# A nanobody against a Corynebacterium sugar phosphate isomerase/epimerase

The nanobody covered a surface of the Corynebacterium sugar phosphate isomerase/epimerase formed by the N-terminal strand, two helical segments and their adjoining loops. CDR3 lay along the strand and the first helix, CDR1 met the end of that helix, and CDR2 reached across to the second. All structures were predictions, and effects on binding were estimated from those models rather than measured.

Target sequence: MNIILSGTFTTRQDFFTLLGRAVWGVERSAPTNLDGMVDLIRESGLSSITVTGSWQVDTLDSERIEEVCDDLDVALKLNF

Starting nanobody: QVQLVESGGGSVQAGGSLRLSCVASGDTSSILRMGWFRQAPGKEREGVAALFVKTGSAYYADSVKGRFTVSLDNAKNTVYLQMNSLKPEDTALYYCAAYRVNVVSPEDYDPDDYWGQGTQVTVSA

Predicted starting complex, target first:
């Protein structure tokens, strides 16, 4: 199960918000932290997330997002 | 292209049960979620129950929690809604919906979703 998120991501919340819209839809609140991202992945069974556009999320937050994906066996592809 | 065909609607007395079926056909390999919406006369369409196809994790509206069960038969690409302890307030046109994985952006986050034609459920007092 793969999704593609396209846009300009300046904060981790930009990523969480779009991820929530793609997976949970508009009827549910998007994740606001890494634990919420874990819950979303476990519930949906995502195996890959591809990000296109501009990734400007700071290095620490980027590394934490990558670690969550690695821990959950989700392929994170940052294609620019 | 995904086609959804509902069946199992009908009339029942309060306290009764019905089981709705929805068969998905076409390009079903990328369906993320399948579920049920309903629309009563004079009301807006509302979500009833849904599940993630990959994991079977289910989500329910508060008004039906404990009475309705959504389930999936992966081999038949069929989602079911078991409706128990039916009330007159459950009277509505019930729609099956499927959501495909797509490209999502802040400007265009309208996901590919598919809808059936609906099946009527009528619950009499």
């Amino acid at each position: 199960m793969n999704i593609i998120l396209s846009g300009t991501f300046t904060t981790r919340q930009d990523f969480f918000t779009l991820l929530g819209r793609a997976v949970w839809g508009v009827e549910r609140s998007a994740p606001t932290n890494l634990d919420g991202m874990v819950d979303l992945i476990r519930e949906s069974g995502l195996s890959s997330i591809t990000v296109t556009g501009s990734w400007q999320v700071d290095t620490l937050d980027s590394e934490r997002i990558e670690e969550v994906c690695d821990d959950l066996d989700v392929a994170l592809k940052l294609n620019f | 292209q995904v086609q959804l065909v509902e069946s199992g609607g009908g009339s029942v007395q309060a306290g009764g049960s019905l089981r709705l079926s929805c068969v998905a056909s076409g390009d079903t390999s990328s369906i993320l979620r399948m579920g049920w919406f309903r629309q009563a006369p004079g009301k807006e369409r509302e979500g009833v129950a849904a599940l993630f196809v990959k994991t079977g994790s289910a989500y329910y509206a508060d008004s039906v929690k404990g009475r309705f069960t959504v389930s999936l038969d992966n081999a038949k690409n069929t989602v079911y809604l078991q409706m128990n302890s039916l009330k007159p307030e459950d009277t509505a046109l019930y729609y099956c919906a499927a959501y495909r994985v797509n490209v999502v952006s802040p400007e265009d986050y309208d996901p590919d979703d598919y809808w059936g034609q609906g099946t009527q459920v009528t619950v009499s007092a």

Residues are numbered sequentially along each chain, not by an antibody scheme. Each step changed binder residues in the reference, meaning the best design up to that point.

## The strand edge and the first helix

Step 1 made N102->S + P106->Q in CDR3. N102 had only grazed target I4, and P106 had rested on target L18. Predicted affinity was higher, and both changes were kept. Q106 formed a main-chain hydrogen bond with target S6, bonded to the backbone of T8 and lay against G7 and L18. S102 remained marginal, while framework F37 gained contact with target E27. Proline lacks a backbone NH, so replacing it plausibly extended the pairing with the target strand, although neither change was tested alone.

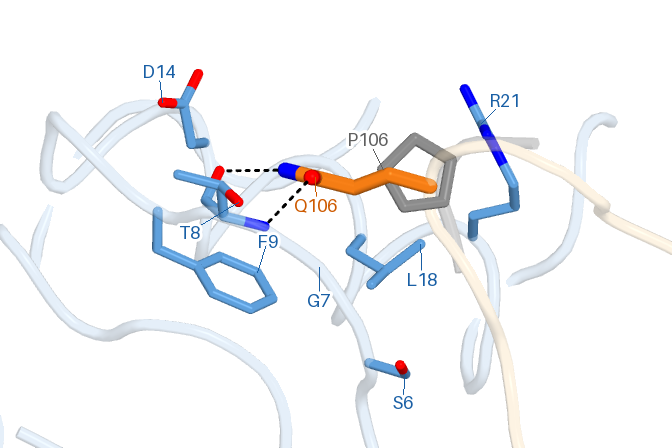
P106->Q near target S6, G7, T8 and L18, with the old side chain gray, the new one orange and target residues blue. Only one of the repeated predictions is pictured each time, with dashes for its possible hydrogen bonds; some don't hold up in repeat predictions, and the text doesn't count them.

Step 2 combined R33->G + Y59->L + S102->L + Y109->S. R33 in CDR1 had hydrogen-bonded to the backbone of target V23, and Y59 in CDR2 had leaned on target R28. S102 had brushed target I3 and I4, and Y109 had covered target R21 and V26. The predicted effect was strongly negative, and the reference stood. The variant could not be placed reliably on the target, perhaps because large contacting side chains had been removed from all three loops at once.

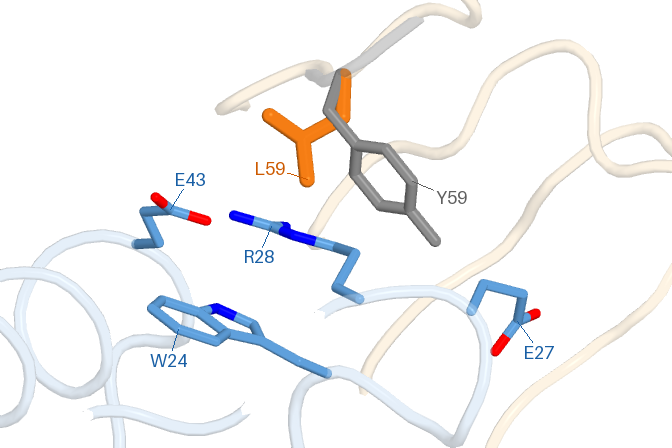
Y59->L, overlaid on the reference pose, beside target W24, E27, R28 and E43.

Step 3 introduced S30->A + Y59->W + Y99->F + V104->A. S30 had made no lasting contact, Y59 had met target R28, and Y99 had skimmed target E27. V104 had paired its backbone with target I4 and S6 and touched L18 and A22. The variant was expected to be a stronger binder and became the reference.

W59 spanned target E27 and R28, while A30 and F99 had no steady partners. A104 kept the backbone bonds and target L18 but lost A22, and binder Q106 gained target F9. The broader indole at 59 may have helped by covering the aliphatic stems of two charged side chains, but its contribution was not isolated.

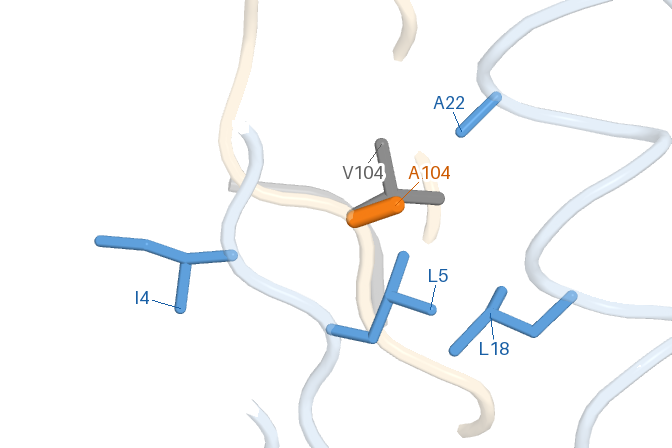
V104->A among target I4, L5, L18 and A22.

## The charged loop and the helix ends

Step 4 tested W59->N + Y109->I, replacing the rings that lay on target E27 and R28 and on target R21, respectively. Predicted affinity was lower, so neither change was retained. N59 hydrogen-bonded to target R28, and I109 scarcely reached R21. An exposed polar bond, which competes with water, probably did not repay the lost packing.

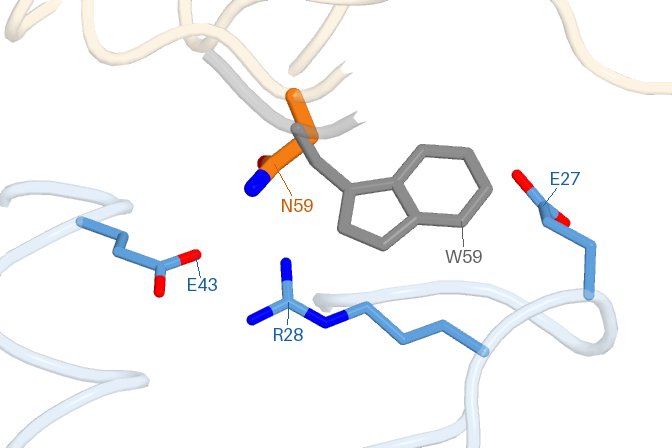
W59->N with target E27, R28 and E43.

Step 5 paired R33->Q + K54->G. R33 had bonded to the backbone of target V23 and formed a salt bridge with E27, while K54 in CDR2 had rested on target G45. A much weaker binder was expected, and the pair was dropped. No dependable complex emerged. Glutamine can donate hydrogen bonds but is shorter than arginine and uncharged, so loss of the salt bridge was one possible cause; a looser CDR2 with glycine at 54 was another.

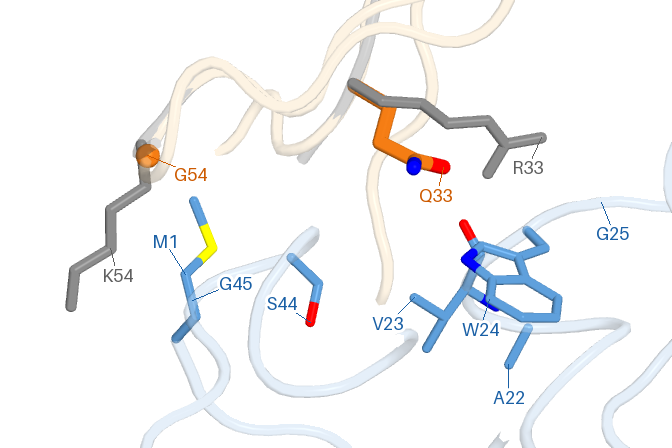
R33->Q + K54->G, superposed on the reference pose, near target V23, W24, S44 and G45.

Step 6 made S57->T + S105->G. S57 in CDR2 had contacted target E43, and S105 in CDR3 had lightly touched target S6 and L18. Predicted affinity was essentially unchanged, and the reference kept both serines. T57 still met target E43, and G105 grazed S6, L18 and R21. Both positions appeared to tolerate these small alterations.

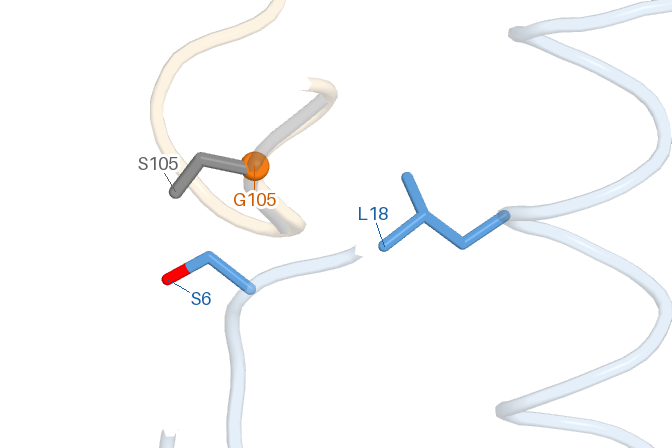
S105->G beside target S6 and L18.

## Between the strand and the helix

Step 7 applied L32->R + R33->H + A104->W + S105->T. In CDR1, L32 had lain on target M1, and R33 had held target V23 and E27. In CDR3, A104 had paired with target I4 and S6 and touched L18, with S105 at the fringe of target S6 and L18. Predicted affinity was far lower, and the set was discarded. Without a trustworthy pose, the cause remained open. Tryptophan may have been too bulky at 104, but the altered CDR1 could equally have been responsible.

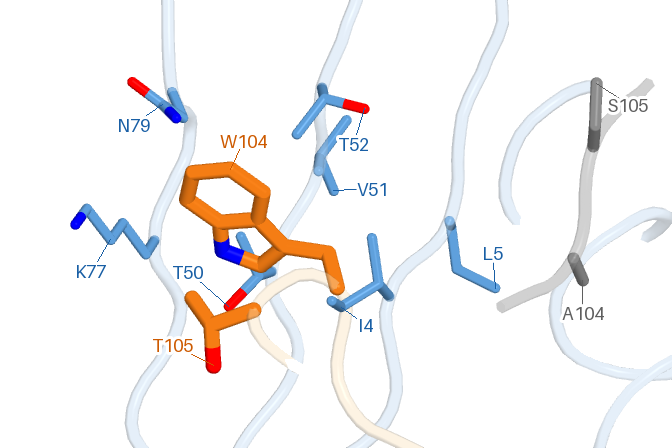
A104->W + S105->T, laid over the reference pose, with target I4, L5, T50, V51 and T52.

Step 8 comprised R33->L + S57->K + S102->N + Q106->E. R33 had engaged target V23 and E27, S57 had met target E43, and S102 had brushed target I3 and I4. Q106 had run along target S6 to F9. The predicted effect was sharply negative, leaving the reference in place. The model gave no reliable contacts to inspect. Leucine can make neither of the polar interactions of R33, which offered a likely explanation, though the new charges at 57 and 106 may also have mattered.

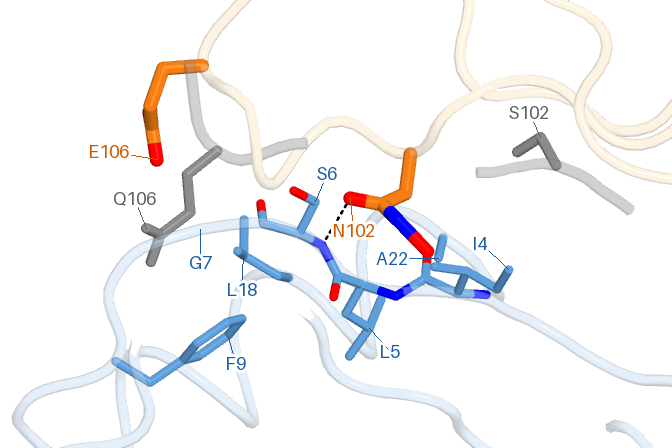
Q106->E + S102->N near target I4, S6, G7 and F9.

Step 9 made S102->G + A104->F. S102 had only skimmed target I3 and I4, and A104, while paired with the strand, had offered just a methyl group to target L18. The predicted effect was positive, and both changes entered the reference.

G102 formed a main-chain hydrogen bond with target I4. F104 preserved the bonds to target I4 and S6 and now packed against I3, L5 and A22 instead of L18. The phenyl ring probably filled hydrophobic space between strand and helix, while glycine may have freed the backbone to approach the strand. Their shares could not be separated.

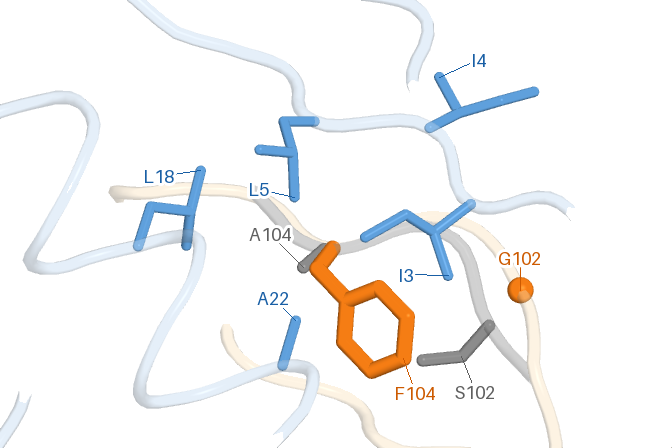
A104->F + S102->G among target I3, I4, L5, L18 and A22.

Step 10 tried A30->D + Y109->L. A30 had made glancing contact with target M1, and Y109 had lain against target R21. The predicted effect was neutral, and the changes were not adopted. D30 stayed peripheral, L109 still packed against target R21, and binder K54 gained a hydrogen bond to the backbone of target G45. The contact at 109 therefore seemed not to require an aromatic ring.

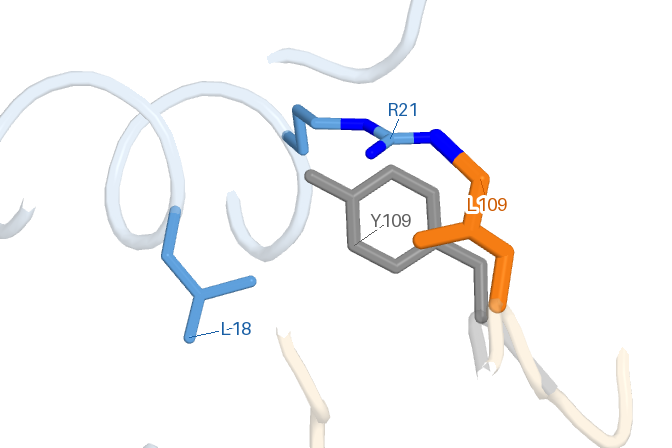
Y109->L beside target L18 and R21.

## The patch beneath CDR2

Step 11 combined F52->H + K54->T + W59->E + Q106->S. F52 had bridged the target helices through V23, W24, E43 and S44. K54 had met target G45, W59 had covered target E27 and R28, and Q106 had followed target S6 to T8. The variant was expected to be a far weaker binder and was set aside. Its placement was uncertain. Exchanging two hydrophobic rings for polar groups probably weakened CDR2 packing, and E59 may have been repelled by target E27.

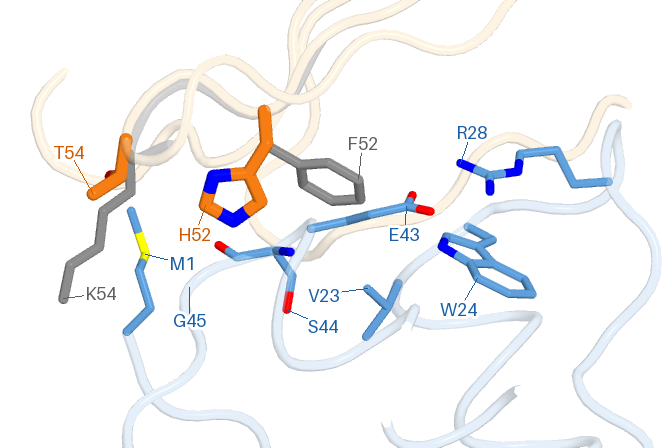
F52->H + K54->T, overlaid on the reference pose, with target V23, W24, E43, S44 and G45.

Step 12 made F52->Y + W59->T, altering the ring between the target helices and the ring over target E27 and R28. Predicted affinity was lower, and the reference was retained. Y52 hydrogen-bonded to the backbone of target V23 and kept its other packing except with W24. T59 only grazed target R28 and E43. The added bond apparently did not offset the reduced packing at the two sites.

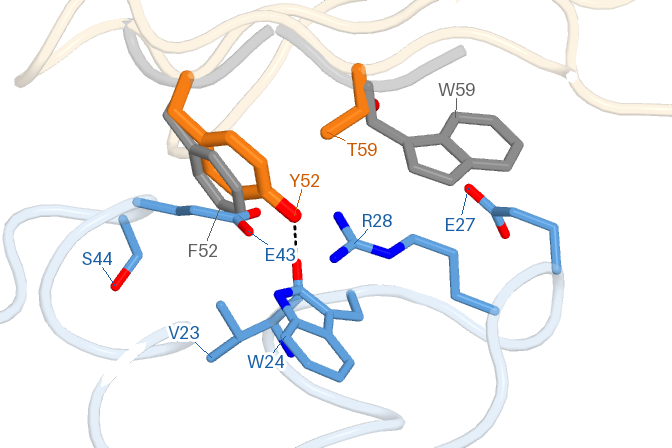
F52->Y + W59->T near target V23, W24, E27, R28 and E43.

Step 13 introduced L32->K + F52->L + V103->M + S105->G. L32 had rested on target M1 and V23, F52 between the helices, and V103 on target I4; S105 had been marginal. The predicted effect was strongly negative, and nothing was carried forward. No credible binding geometry was found. Because G105 had been tolerated in step 6, likelier causes were a charge at hydrophobic position 32, the missing ring at 52, or the loss of a strand-favoring valine at 103.

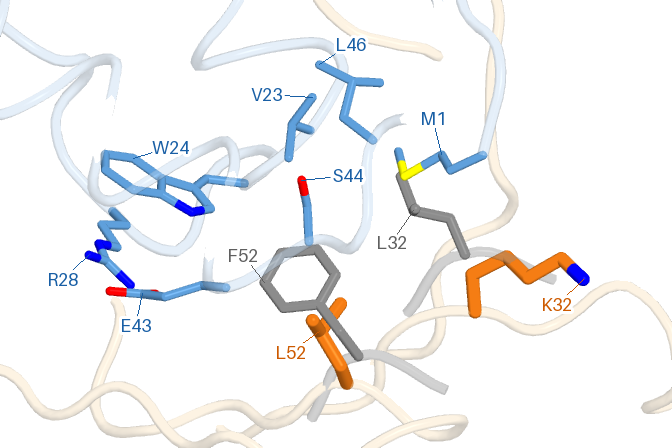
F52->L + L32->K, superposed on the reference pose, beside target M1, V23, W24, E43 and S44.

Step 14 tested F52->W + W59->I. F52 had contacted target V23, W24, E43 and S44, and W59 had contacted target E27 and R28. Predicted affinity was much lower, and both changes were rejected. W52 kept all the partners of phenylalanine and added a bond to the backbone of target V23, whereas I59 hardly reached R28. Lost coverage at 59 was consistent with steps 4 and 12, but the contacts did not explain the size of the drop.

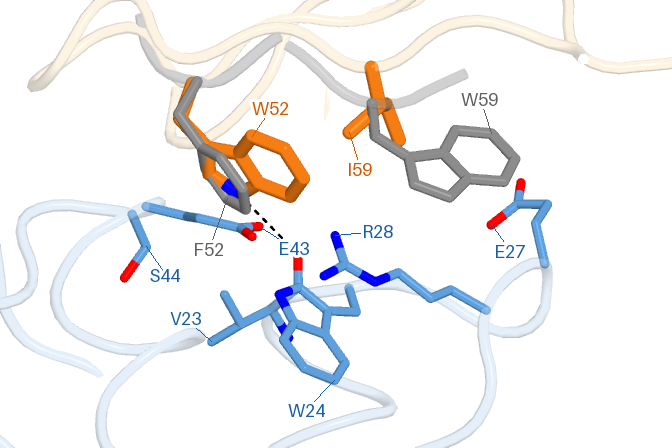
F52->W + W59->I with target V23, W24, E27, R28 and S44.

## The N-terminus and neighboring contacts

Step 15 applied L32->F + V53->T + F104->V + Q106->P. L32 had touched target M1 and V23, and V53 had lacked a stable partner. F104 had packed against target I3, L5 and A22, and Q106 had bonded to target S6 and T8. A weaker binder was expected, so the reference stood.

F32 kept the same partners, and T53 had none. V104 retained its strand bonds but shifted its packing to target L18, R21 and A22. P106 exchanged its strand bonds for contact with target L18 and a backbone bond to R21. Binder G102 lost its bond to target I4, and V101 lost target M1. Shorter strand pairing probably outweighed the new contacts of K54 with target G45 and S105 with target S6.

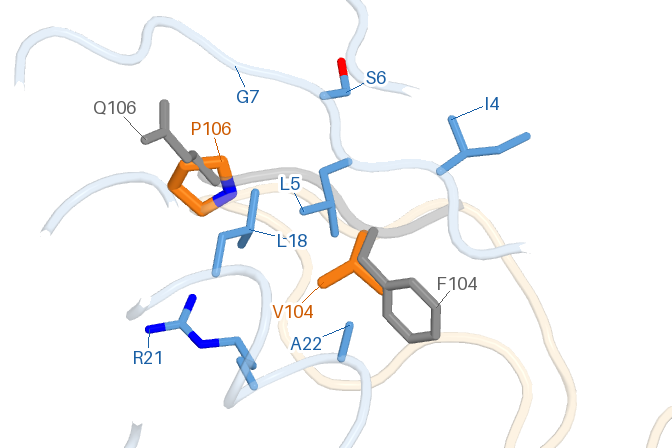
F104->V + Q106->P near target I4, L5, S6, L18, R21 and A22.

Step 16 made I31->G + R33->D + F52->D + V101->D. I31 had brushed target M1, R33 had held target V23 and E27, F52 had bridged the helices, and V101 had covered target M1 and I3. Predicted affinity was far lower, and the changes were not kept. The complex could not be modelled with confidence. Aspartates at 33 and 52 would have faced the acidic target residues E27 and E43, and one at 101 a hydrophobic patch, all plausibly unfavorable.

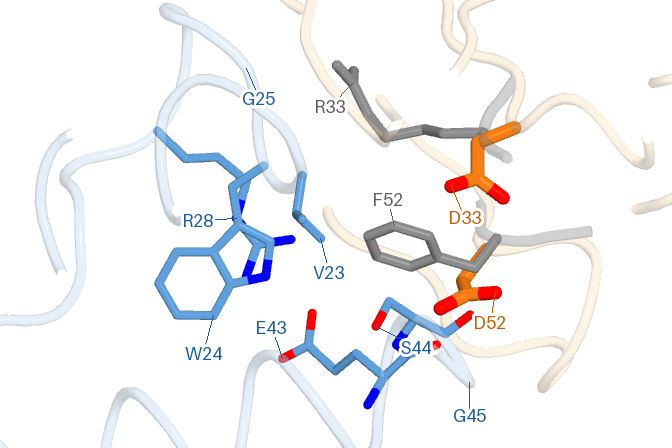
F52->D + R33->D, laid over the reference pose, beside target V23, W24, R28 and E43.

## The whole interface

The best design was that of step 9, carrying S30->A + Y59->W + Y99->F + N102->G + V104->F + P106->Q. Its interface was modelled with confidence, and its predicted affinity was far higher than that of the starting nanobody.

Final sequence: QVQLVESGGGSVQAGGSLRLSCVASGDTSAILRMGWFRQAPGKEREGVAALFVKTGSAWYADSVKGRFTVSLDNAKNTVYLQMNSLKPEDTALYYCAAFRVGVFSQEDYDPDDYWGQGTQVTVSA

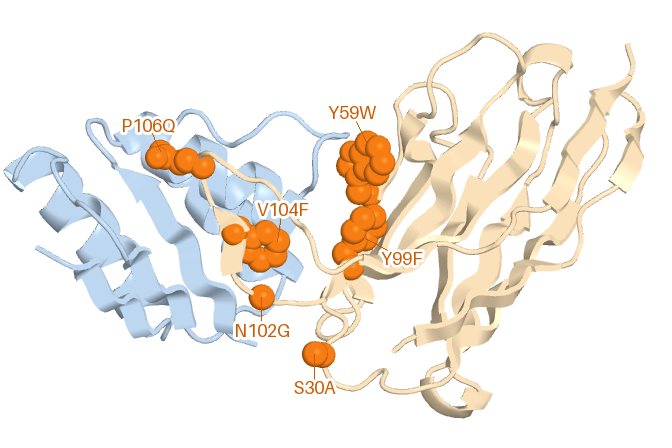
The final complex, with the target pale blue, the binder pale orange and side chains that differ from the start as orange spheres.

The predictions favored a CDR3 that paired its backbone with target I4 and S6. This went with glycine at binder position 102, valines at 101 and 103, phenylalanine at 104 between strand and helix, and glutamine rather than proline at 106. In the other loops, they favored a hydrophobic residue at 32, arginine at 33 for target V23 and E27, phenylalanine at 52 between the helices, and tryptophan at 59 over target E27 and R28. Binder positions 30, 57 and 105 appeared more permissive, and leucine could stand in at 109.

The models argued against replacing R33 or F52, shrinking the side chain at 59, or placing charges against the target's hydrophobic N-terminus. Extra side-chain hydrogen bonds did not rescue variants that lost packing. Since every step changed several residues, each of these preferences remained an inference from combined changes.